Scientist: The target is 4a-hydroxytetrahydrobiopterin dehydratase, possibly just one domain of it: MLMNLAEISKRMQRLKGWALEQNSIEKIFEFSSFKRAINFVNQVADIAENKEHHPDMIISYRIVRLSLSTHSEKTVTEKDFEVAEEIDKISL

The starting binder is a nanobody: QVQLVESGGGLVRTGGSLRLSCAASGSNPSISRAKWYRQAPGLQREWIATIYQVEGVEYASSVEGRFTGSRENEETVYLYLNNLEPEDTAVYYCEVTNLFLRKTYWGQGTQVTVSS

In silico complex, binder last:
Amino acid sequence: MLMNLAEISKRMQRLKGWALEQNSIEKIFEFSSFKRAINFVNQVADIAENKEHHPDMIISYRIVRLSLSTHSEKTVTEKDFEVAEEIDKISL
Amino acid sequence: QVQLVESGGGLVRTGGSLRLSCAASGSNPSISRAKWYRQAPGLQREWIATIYQVEGVEYASSVEGRFTGSRENEETVYLYLNNLEPEDTAVYYCEVTNLFLRKTYWGQGTQVTVSS
């Protein structure tokens, strides 16, 4: 489902620290250790499998960059925001 | 461009409490990670706490149990100073990292003075 700019803006306001790019929403996390970063990534993977919608993930030691977009639409959709909102609920 | 505003220092009696705040503002002011430090006259700057996005807060042993760090939102963090002692007298600094901008900012510091 395509979203207009007003809808995207409203959904961005509910997110915690995500940045809107042209075709994606992105967030970068820092952790105290590599193992904690991996623990977080595994929890993201569980969310992605449950929602059947998967982010791109780049893991650089203690830094994790997540990028969500809907490739078939070449932009962000409701699914991206749903996954991002669940990611924002993760605690370690 | 991000501006970092610290506040909340002051004069307080032994046993008292203060809340320090560190607020980022500007065009992309997200706080990815914040650290609190303090520096007493004649001493080296001392790390006190690190506030993460997901993991919560790590504390130096010297303040654990008395100080509490917290994140208000993606732009503001706090340090609650409880059961203050004269030895806690120092300038307190906030260091903020914004990972999108790949930059780290320091506040100018806020003076905490604990009187007996």
């Amino acid at each position: 489902m395509l979203m207009n700019l007003a809808e995207i803006s409203k959904r961005m306001q509910r997110l915690k620290g995500w940045a809107l790019e042209q075709n994606s929403i992105e967030k970068i996390f820092e952790f105290s250790s590599f193992k904690r970063a991996i623990n977080f990534v595994n929890q993201v993977a569980d969310i992605a499998e449950n929602k059947e919608h998967h982010p791109d993930m780049i893991i650089s030691y203690r830094i994790v960059r997540l990028s969500l977009s809907t490739h078939s639409e070449k932009t962000v959709t409701e699914k991206d925001f749903e996954v991002a909102e669940e990611i924002d609920k993760i605690s370690l | 461009q991000v501006q970092l505003v610290e506040s909340g220092g002051g004069l307080v009696r032994t046993g008292g409490s203060l809340r320090l705040s560190c607020a980022a503002s500007g065009s992309n002011p997200s706080i990815s990670r914040a650290k609190w430090y303090r520096q007493a006259p004649g001493l080296q700057r001392e790390w006190i706490a690190t506030i993460y996005q997901v993991e919560g807060v790590e504390y130096a042993s010297s303040v654990e149990g008395r100080f509490t760090g917290s994140r208000e939102n993606e732009e503001t963090v706090y340090l609650y100073l409880n059961n203050l002692e004269p030895e806690d007298t120092a300038v307190y600094y906030c260091e903020v990292t914004n990972l999108f901008l790949r930059k780290t900012y320091w506040g100018q510091g806020t003076q905490v003075t604990v009187s007996s």

Where do they meet?

Colleague: Mainly along the target's strand from Glu26 to Glu30 and the following Phe31 and Ser32, with helix residues Arg36 and Phe40 and the C-terminal tail nearby. The nanobody's CDR2 covers the Phe31 end, and CDR3 lies over Ile28. Numbering runs sequentially along each chain, not by an antibody scheme. All structures and outcomes here are computed predictions, untested by experiment.

Scientist: The first step is Glu55Met+Leu99Phe. Binder Glu55 forms a salt bridge with target Arg36 and hydrogen bonds with Ser32, while Leu99 rests on target Ile28, Phe29 and Ile63. What happens?

Colleague: Predicted binding is greatly reduced, and no reliable pose emerges. Methionine can replace neither the charge nor those hydrogen bonds, a plausible cause, though two residues change together.

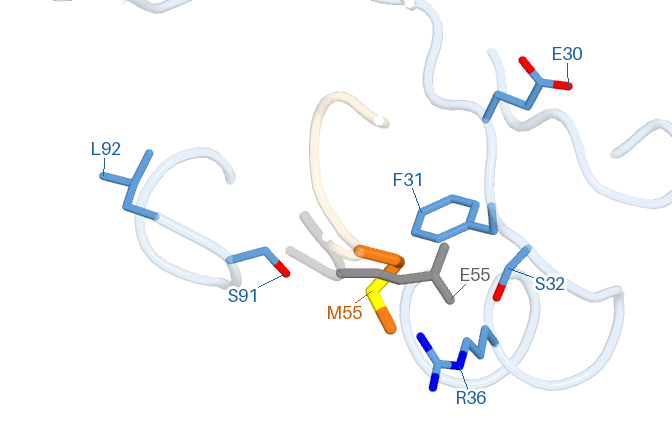
Glu55Met near target Ser32 and Arg36, with the old side chain gray, the new one orange and target residues blue. Throughout, dashed lines are the polar contacts of just the one model drawn; a bond that most other predictions lack is treated as absent in the text.

Scientist: What about Arg33Tyr+Leu99Ile? Binder Arg33, in CDR1, makes a salt bridge with target Glu30, and Leu99 lies on the Ile28 patch.

Colleague: That is a poorer predicted binder. The nanobody moves, putting Tyr33 against target Met12 and Gln13, and Ile99 against Leu5 and Ser9. The pair seems to fit the original site less well, but either substitution could be responsible.

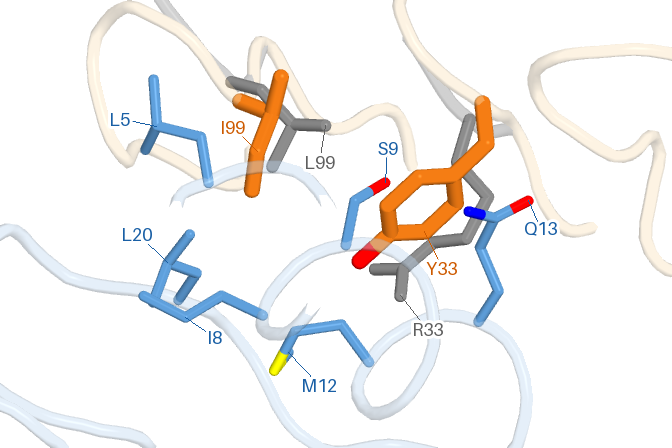
Arg33Tyr+Leu99Ile near target Leu5, Ser9, Met12 and Gln13, with the parent overlaid on the variant's pose.

Scientist: And Leu99Phe+Phe100Leu? These swap the leucine on target Ile28, Phe29 and Ile63 with the phenylalanine on Ala19, Glu26, Lys27 and Ile28.

Colleague: It is predicted to bind worse. Phe99 touches target Ile28 and Glu30, and Leu100 reaches only Ala19 and Ile28. The composition is the same, but the side chains probably match their new surroundings less closely.

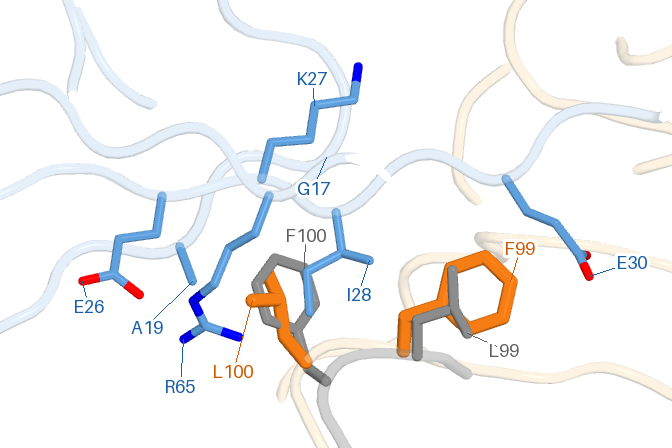
Leu99Phe+Phe100Leu beside target Ala19, Glu26, Lys27, Ile28 and Glu30.

Scientist: In CDR2, Tyr52 lies against target Phe31 and Ser32, and Glu55 links to Ser32 and Arg36. How does Tyr52Asn+Glu55Asp fare?

Colleague: The calculation strongly disfavors it and yields no dependable pose. Aspartate keeps the charge with a shorter reach, and asparagine lacks the ring's packing surface. Either loss could unseat the loop.

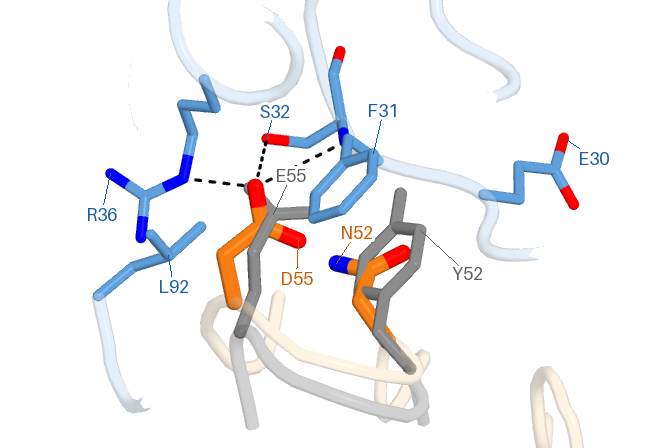
Tyr52Asn+Glu55Asp near target Phe31, Ser32 and Arg36.

Scientist: What does Leu99Phe do alone, replacing the leucine on target Ile28, Phe29 and Ile63?

Colleague: Predicted binding is reduced. The ring keeps target Ile28 but trades Phe29 and Ile63 for Glu30, likely a poor exchange for a nonpolar group. Binder Phe100 also loses Lys27, while Glu55 gains Leu92. Since a pose survives here, Glu55Met probably contributes to the earlier, larger drop.

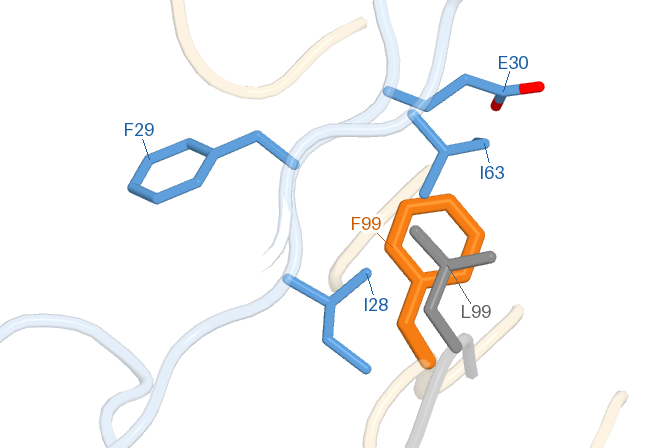
Leu99Phe beside target Ile28, Phe29, Glu30 and Ile63.

Scientist: Now Arg33Leu+Val57Thr. Arg33 has its salt bridge to target Glu30, and Val57, in CDR2, has no lasting target contact.

Colleague: Predicted binding is improved, and this becomes the parent sequence. Leu33 only grazes target Glu30, Thr57 stays clear, and binder Leu99 loses Ile63. The contacts don't explain the gain, and neither substitution can take sole credit. The salt bridge does appear dispensable, perhaps because exposed charges are already well satisfied by water.

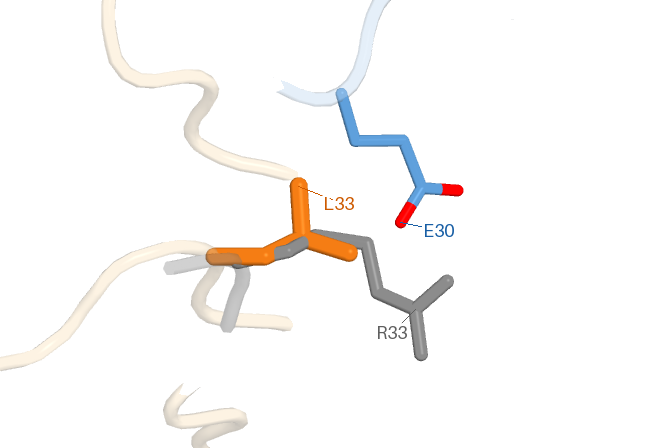
Arg33Leu next to target Glu30.

Scientist: From that parent, what about Ser30Asp+Tyr52Asp? Binder Ser30, in CDR1, just brushes target Gly17, and Tyr52 covers Phe31 and Ser32.

Colleague: It is a much poorer predicted binder, and the pose changes. Asp30 makes no stable contact, and Asp52 only skims target Gln13. Replacing a ring with a carboxylate near target Phe31 and the acidic Glu30 is plausibly costly, although Asp30 may contribute.

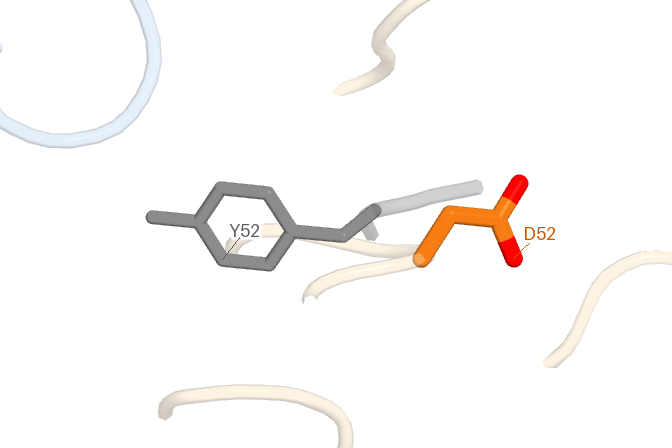
Tyr52Asp, with the parent overlaid on the variant's pose and no target residue close enough to draw.

Scientist: Leu99 now touches target Ile28 and Phe29. How about Leu99Trp?

Colleague: Predicted binding is essentially unchanged, so leucine stays. Trp99 gives up target Phe29 but lies against Ile28, Glu30 and Ile63 and hydrogen bonds to Glu30. Its indole NH, which phenylalanine lacks, may offset the lost packing. Bulk alone is evidently not the obstacle here.

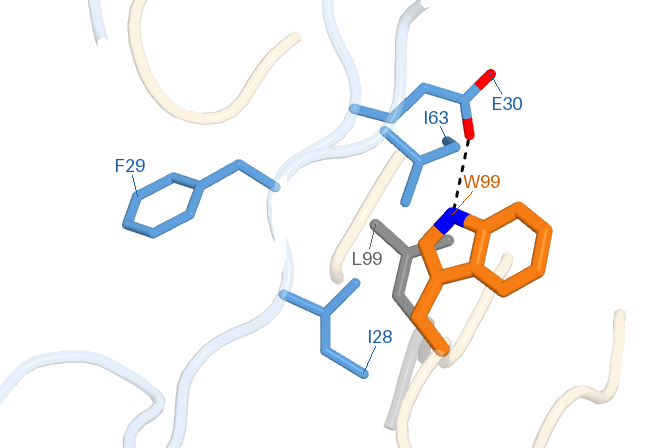
Leu99Trp among target Ile28, Phe29, Glu30 and Ile63.

Scientist: Take Leu33Ile+Tyr52His. Leu33 grazes target Glu30, and Tyr52 sits on Phe31 and Ser32.

Colleague: That is predicted to bind far worse. Ile33 packs against target Glu30, while His52 keeps Ser32, leaves Phe31 and hydrogen bonds to Glu30. Binder Gln53 and Val54 also gain backbone hydrogen bonds with Glu30, but Val54 loses target Phe40, Ile90 and Ser91. The loop seems to exchange nonpolar burial for polar contacts that don't repay it.

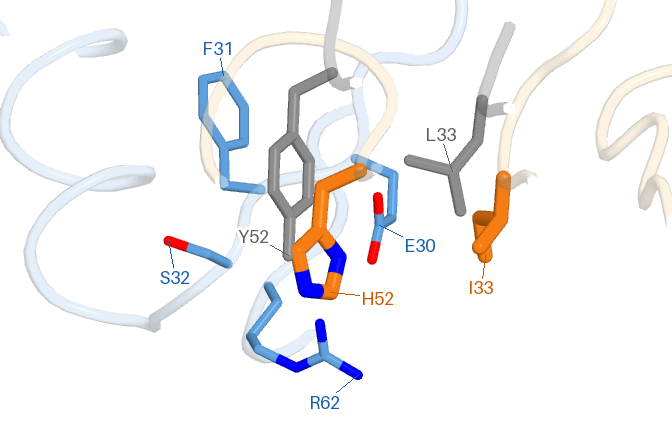
Leu33Ile+Tyr52His near target Glu30, Phe31 and Ser32.

Scientist: And Gln53Leu+Glu55Ala? Gln53 hydrogen bonds to the backbone of target Ile28 and Glu30 and leans on Phe29. Glu55 holds Ser32 and Arg36.

Colleague: Predicted binding is sharply reduced, with no trustworthy pose. Neither new side chain can hydrogen bond, so CDR2 probably loses the polar links that position it. Their separate shares are unknown.

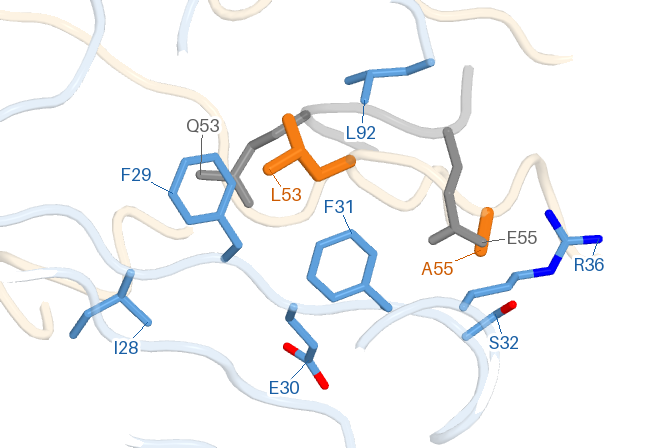
Gln53Leu+Glu55Ala near target Ile28, Glu30, Ser32 and Arg36.

Scientist: What comes of Ser30Gly+Leu99Ile? Binder Ser30 lightly touches target Gly17, and Leu99 contacts Ile28 and Phe29.

Colleague: The pair is heavily disfavored by the calculation. Gly30 has no persistent contact, Ile99 swaps target Phe29 for Ile63, and binder Tyr52 loses Phe31. Glycine may loosen CDR1, or isoleucine's branching near the backbone may shift CDR3. The modest contact changes don't fully explain so large a drop.

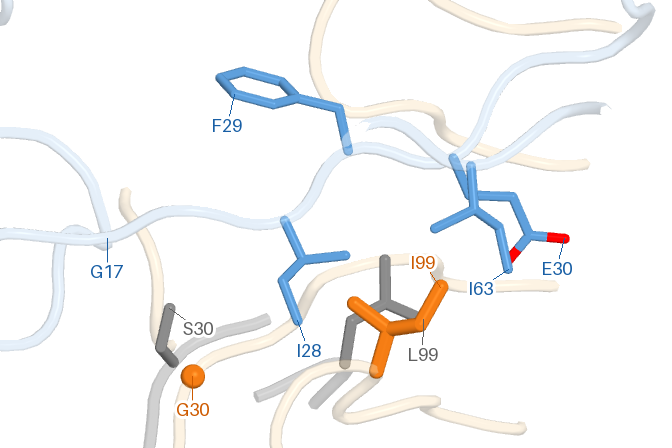
Ser30Gly+Leu99Ile with target Gly17, Ile28, Phe29 and Ile63.

Scientist: Tyr52Phe removes just the hydroxyl from the ring on target Phe31 and Ser32. What is the result?

Colleague: Predicted binding stays about level, and the parent keeps tyrosine. Phe52 has the same partners, and binder Phe100 picks up target Glu21. The ring, more than its hydroxyl, seems to do the work.

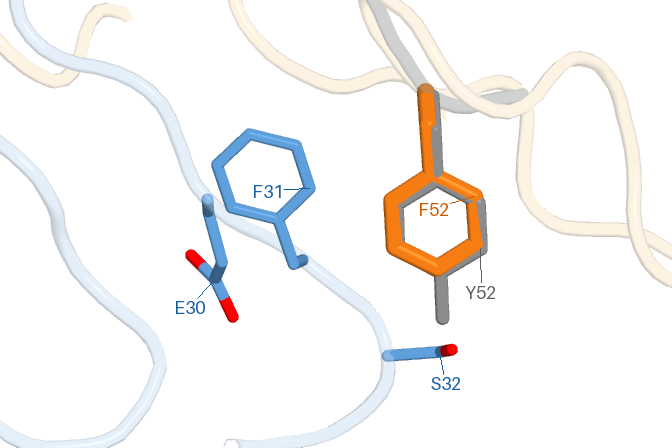
Tyr52Phe beside target Glu30, Phe31 and Ser32.

Scientist: Then Arg102Asp, in CDR3, where the arginine makes no regular contact with the target?

Colleague: It is a better predicted binder and becomes the parent sequence. Asp102 has no regular contact either, so contacts offer no explanation. The charge reversal might affect the loop's shape or longer-range electrostatics, but that is conjecture.

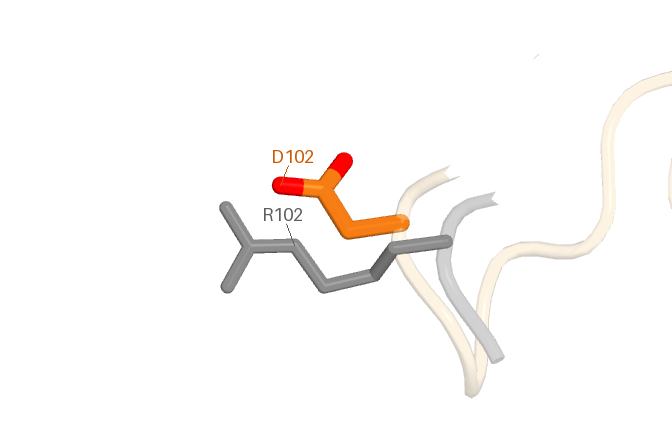
Arg102Asp, with no target residue near enough to be shown.

Scientist: How about Ser30Phe+Thr57Pro? Neither binder residue consistently touches the target in this parent.

Colleague: Predicted binding is more or less unchanged, and neither is kept. Phe30 reaches target Lys16 and Gly17, while Pro57 stays clear. Binder Phe100 gains Glu21 but loses Glu26 and Lys27, and framework residue Glu74 loses Gly17. The gains and losses may simply cancel.

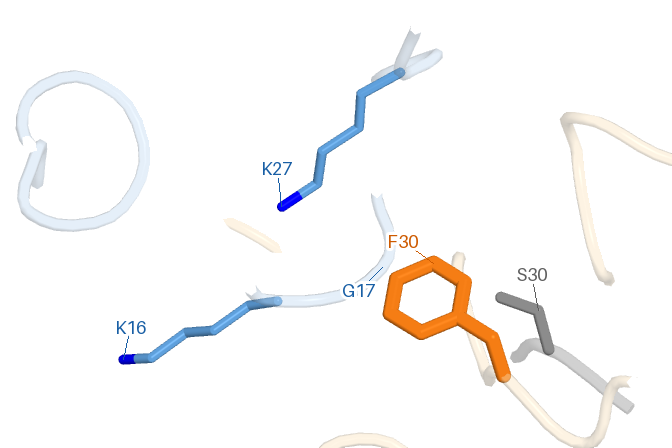
Ser30Phe near target Lys16, Gly17 and Lys27.

Scientist: Consider Leu33Asn+Phe100Met. Leu33 skims target Glu30, and Phe100 spans Ala19, Glu26, Lys27 and Ile28.

Colleague: This variant is predicted to bind worse. Asn33 hydrogen bonds to target Glu30, but binder Gln53 loses its bond to that residue's backbone. Met100 loses Ala19, and binder Glu74 loses Gly17. A flexible chain may cover this surface less well than a ring, though the asparagine could also be responsible.

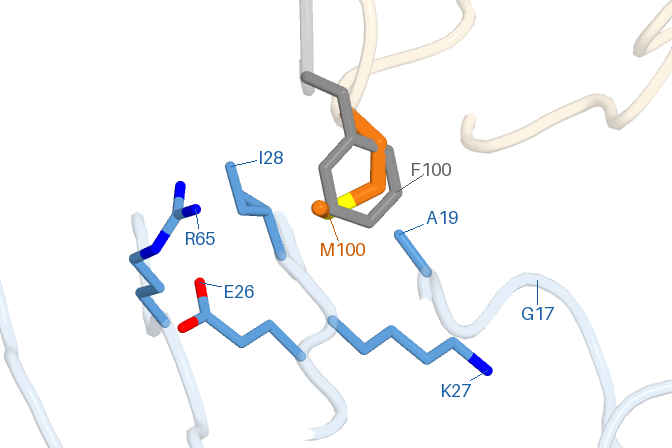
Phe100Met beside target Ala19, Glu26, Lys27 and Ile28.

Scientist: What about Leu33Ile+Val54Phe? Leu33 is at the edge of target Glu30, and Val54 nestles among Phe29, Phe31, Phe40, Ile90, Ser91 and Leu92.

Colleague: Predicted binding is much reduced. Ile33 contacts target Glu30, and Phe54 retains only Phe29, Phe40 and Leu92. Binder Tyr52 loses Phe31, and Phe100 trades Glu26 and Lys27 for Glu21. The ring may be too big for the pocket, but Leu33Ile also accompanies the drop with Tyr52His, so it remains a suspect in both.

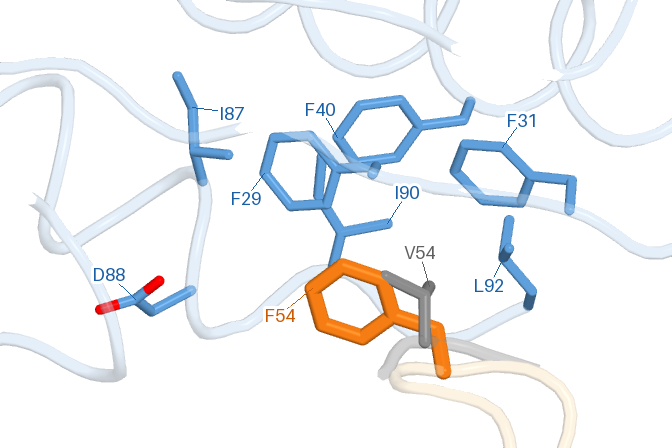
Leu33Ile+Val54Phe, showing position 54 among target Phe29, Phe31, Phe40, Ile90 and Leu92.

Scientist: And Leu99Met+Phe100Trp? Leu99 lies on target Ile28 and Phe29, and Phe100 on Ala19, Glu26, Lys27 and Ile28.

Colleague: The calculation disfavors it. Yet Met99 adds target Glu30 and Ile63, Trp100 exchanges Lys27 for Glu21 and Arg65, and binder Tyr52 gains Glu30. The broader contact leaves the result unexplained, though ordering a flexible methionine may carry a cost.

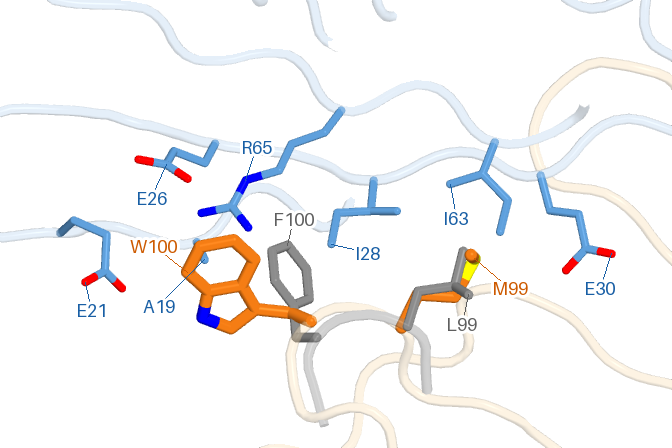
Leu99Met+Phe100Trp near target Ala19, Glu21, Ile28, Glu30, Ile63 and Arg65.

Scientist: What does Thr97Ile+Phe100Trp give? Thr97, in CDR3, has no sustained target contact, and Phe100 again starts on target Ala19 and Glu26 through Ile28.

Colleague: It is favored by the calculation and becomes the parent sequence. Trp100 covers target Ala19, Glu21, Glu26, Ile28 and Arg65, and binder Leu33 and Tyr52 now press on Glu30. Ile97 remains out of contact. The broad indole plausibly suits this surface, but it has the same partners alongside Met99. The difference between those steps thus points to keeping Leu99, adding Ile97, or both.

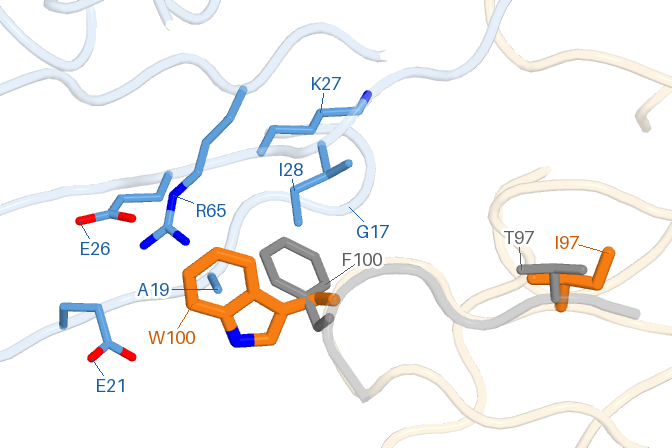
Thr97Ile+Phe100Trp near target Ala19, Glu21, Glu26, Ile28 and Arg65.

Scientist: Then Leu33Thr+Trp100Arg, with Leu33 against target Glu30 and Trp100 spread from Ala19 to Arg65?

Colleague: It is a far poorer predicted binder. Thr33 hydrogen bonds to target Glu30, binder Tyr52 loses that residue, and Arg100 merely brushes Ala19 and Ile28. No salt bridge forms with target Glu21 or Glu26. Lost ring packing and repulsion from Arg65 are possible causes, though the threonine's share is unknown.

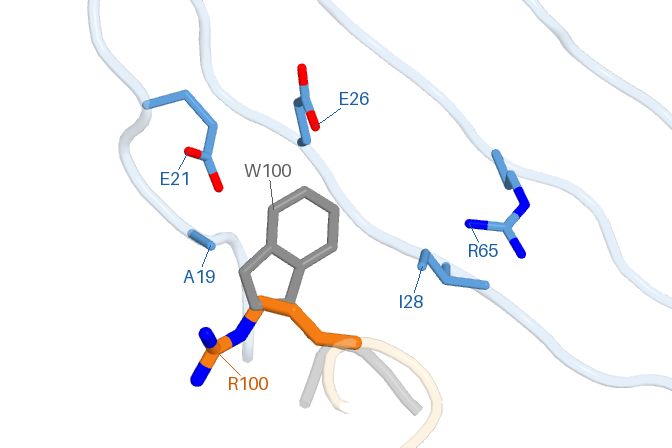
Trp100Arg near target Ala19, Glu21, Glu26, Ile28 and Arg65.

Scientist: Which design is best overall?

Colleague: The one carrying Arg33Leu+Val57Thr+Thr97Ile+Phe100Trp+Arg102Asp. It is predicted to bind far better than the starting nanobody, with a confidently modelled interface.

Its sequence is: QVQLVESGGGLVRTGGSLRLSCAASGSNPSISLAKWYRQAPGLQREWIATIYQVEGTEYASSVEGRFTGSRENEETVYLYLNNLEPEDTAVYYCEVINLWLDKTYWGQGTQVTVSS

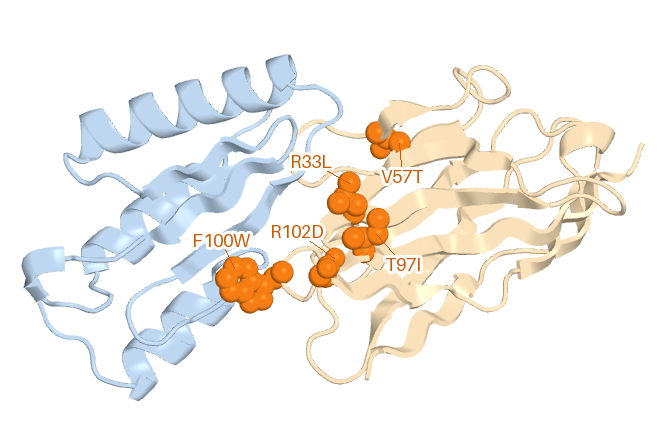
The final complex, with the target pale blue, the binder pale orange and side chains that differ from the start as orange spheres.

Scientist: So what does this target want from a binder?

Colleague: The predictions favor a CDR2 that combines close packing with well-placed polar groups. That means tyrosine or phenylalanine at 52 against target Phe31, Gln53 bonding to the strand's backbone, a compact Val54 in the pocket by Phe29 and Phe40, and Glu55 reaching Ser32 and Arg36. In CDR3 they favor leucine at 99 over target Ile28, with tryptophan tolerated, and a broad aromatic at 100. Leu33 serves beside target Glu30 without a salt bridge, and framework Glu74 rests on Lys16 and Gly17. The favored design also has Thr57, Ile97 and Asp102, whose roles the contacts leave open.

The calculations disfavor phenylalanine at 99. They also disfavor variants that shorten or neutralize Glu55, put a smaller polar residue at 52, enlarge Val54 or remove the ring at 100, although that evidence comes from paired substitutions. Extra hydrogen bonds to target Glu30 bring no predicted gain in any variant that adds them, so preserving the existing packing looks the better priority.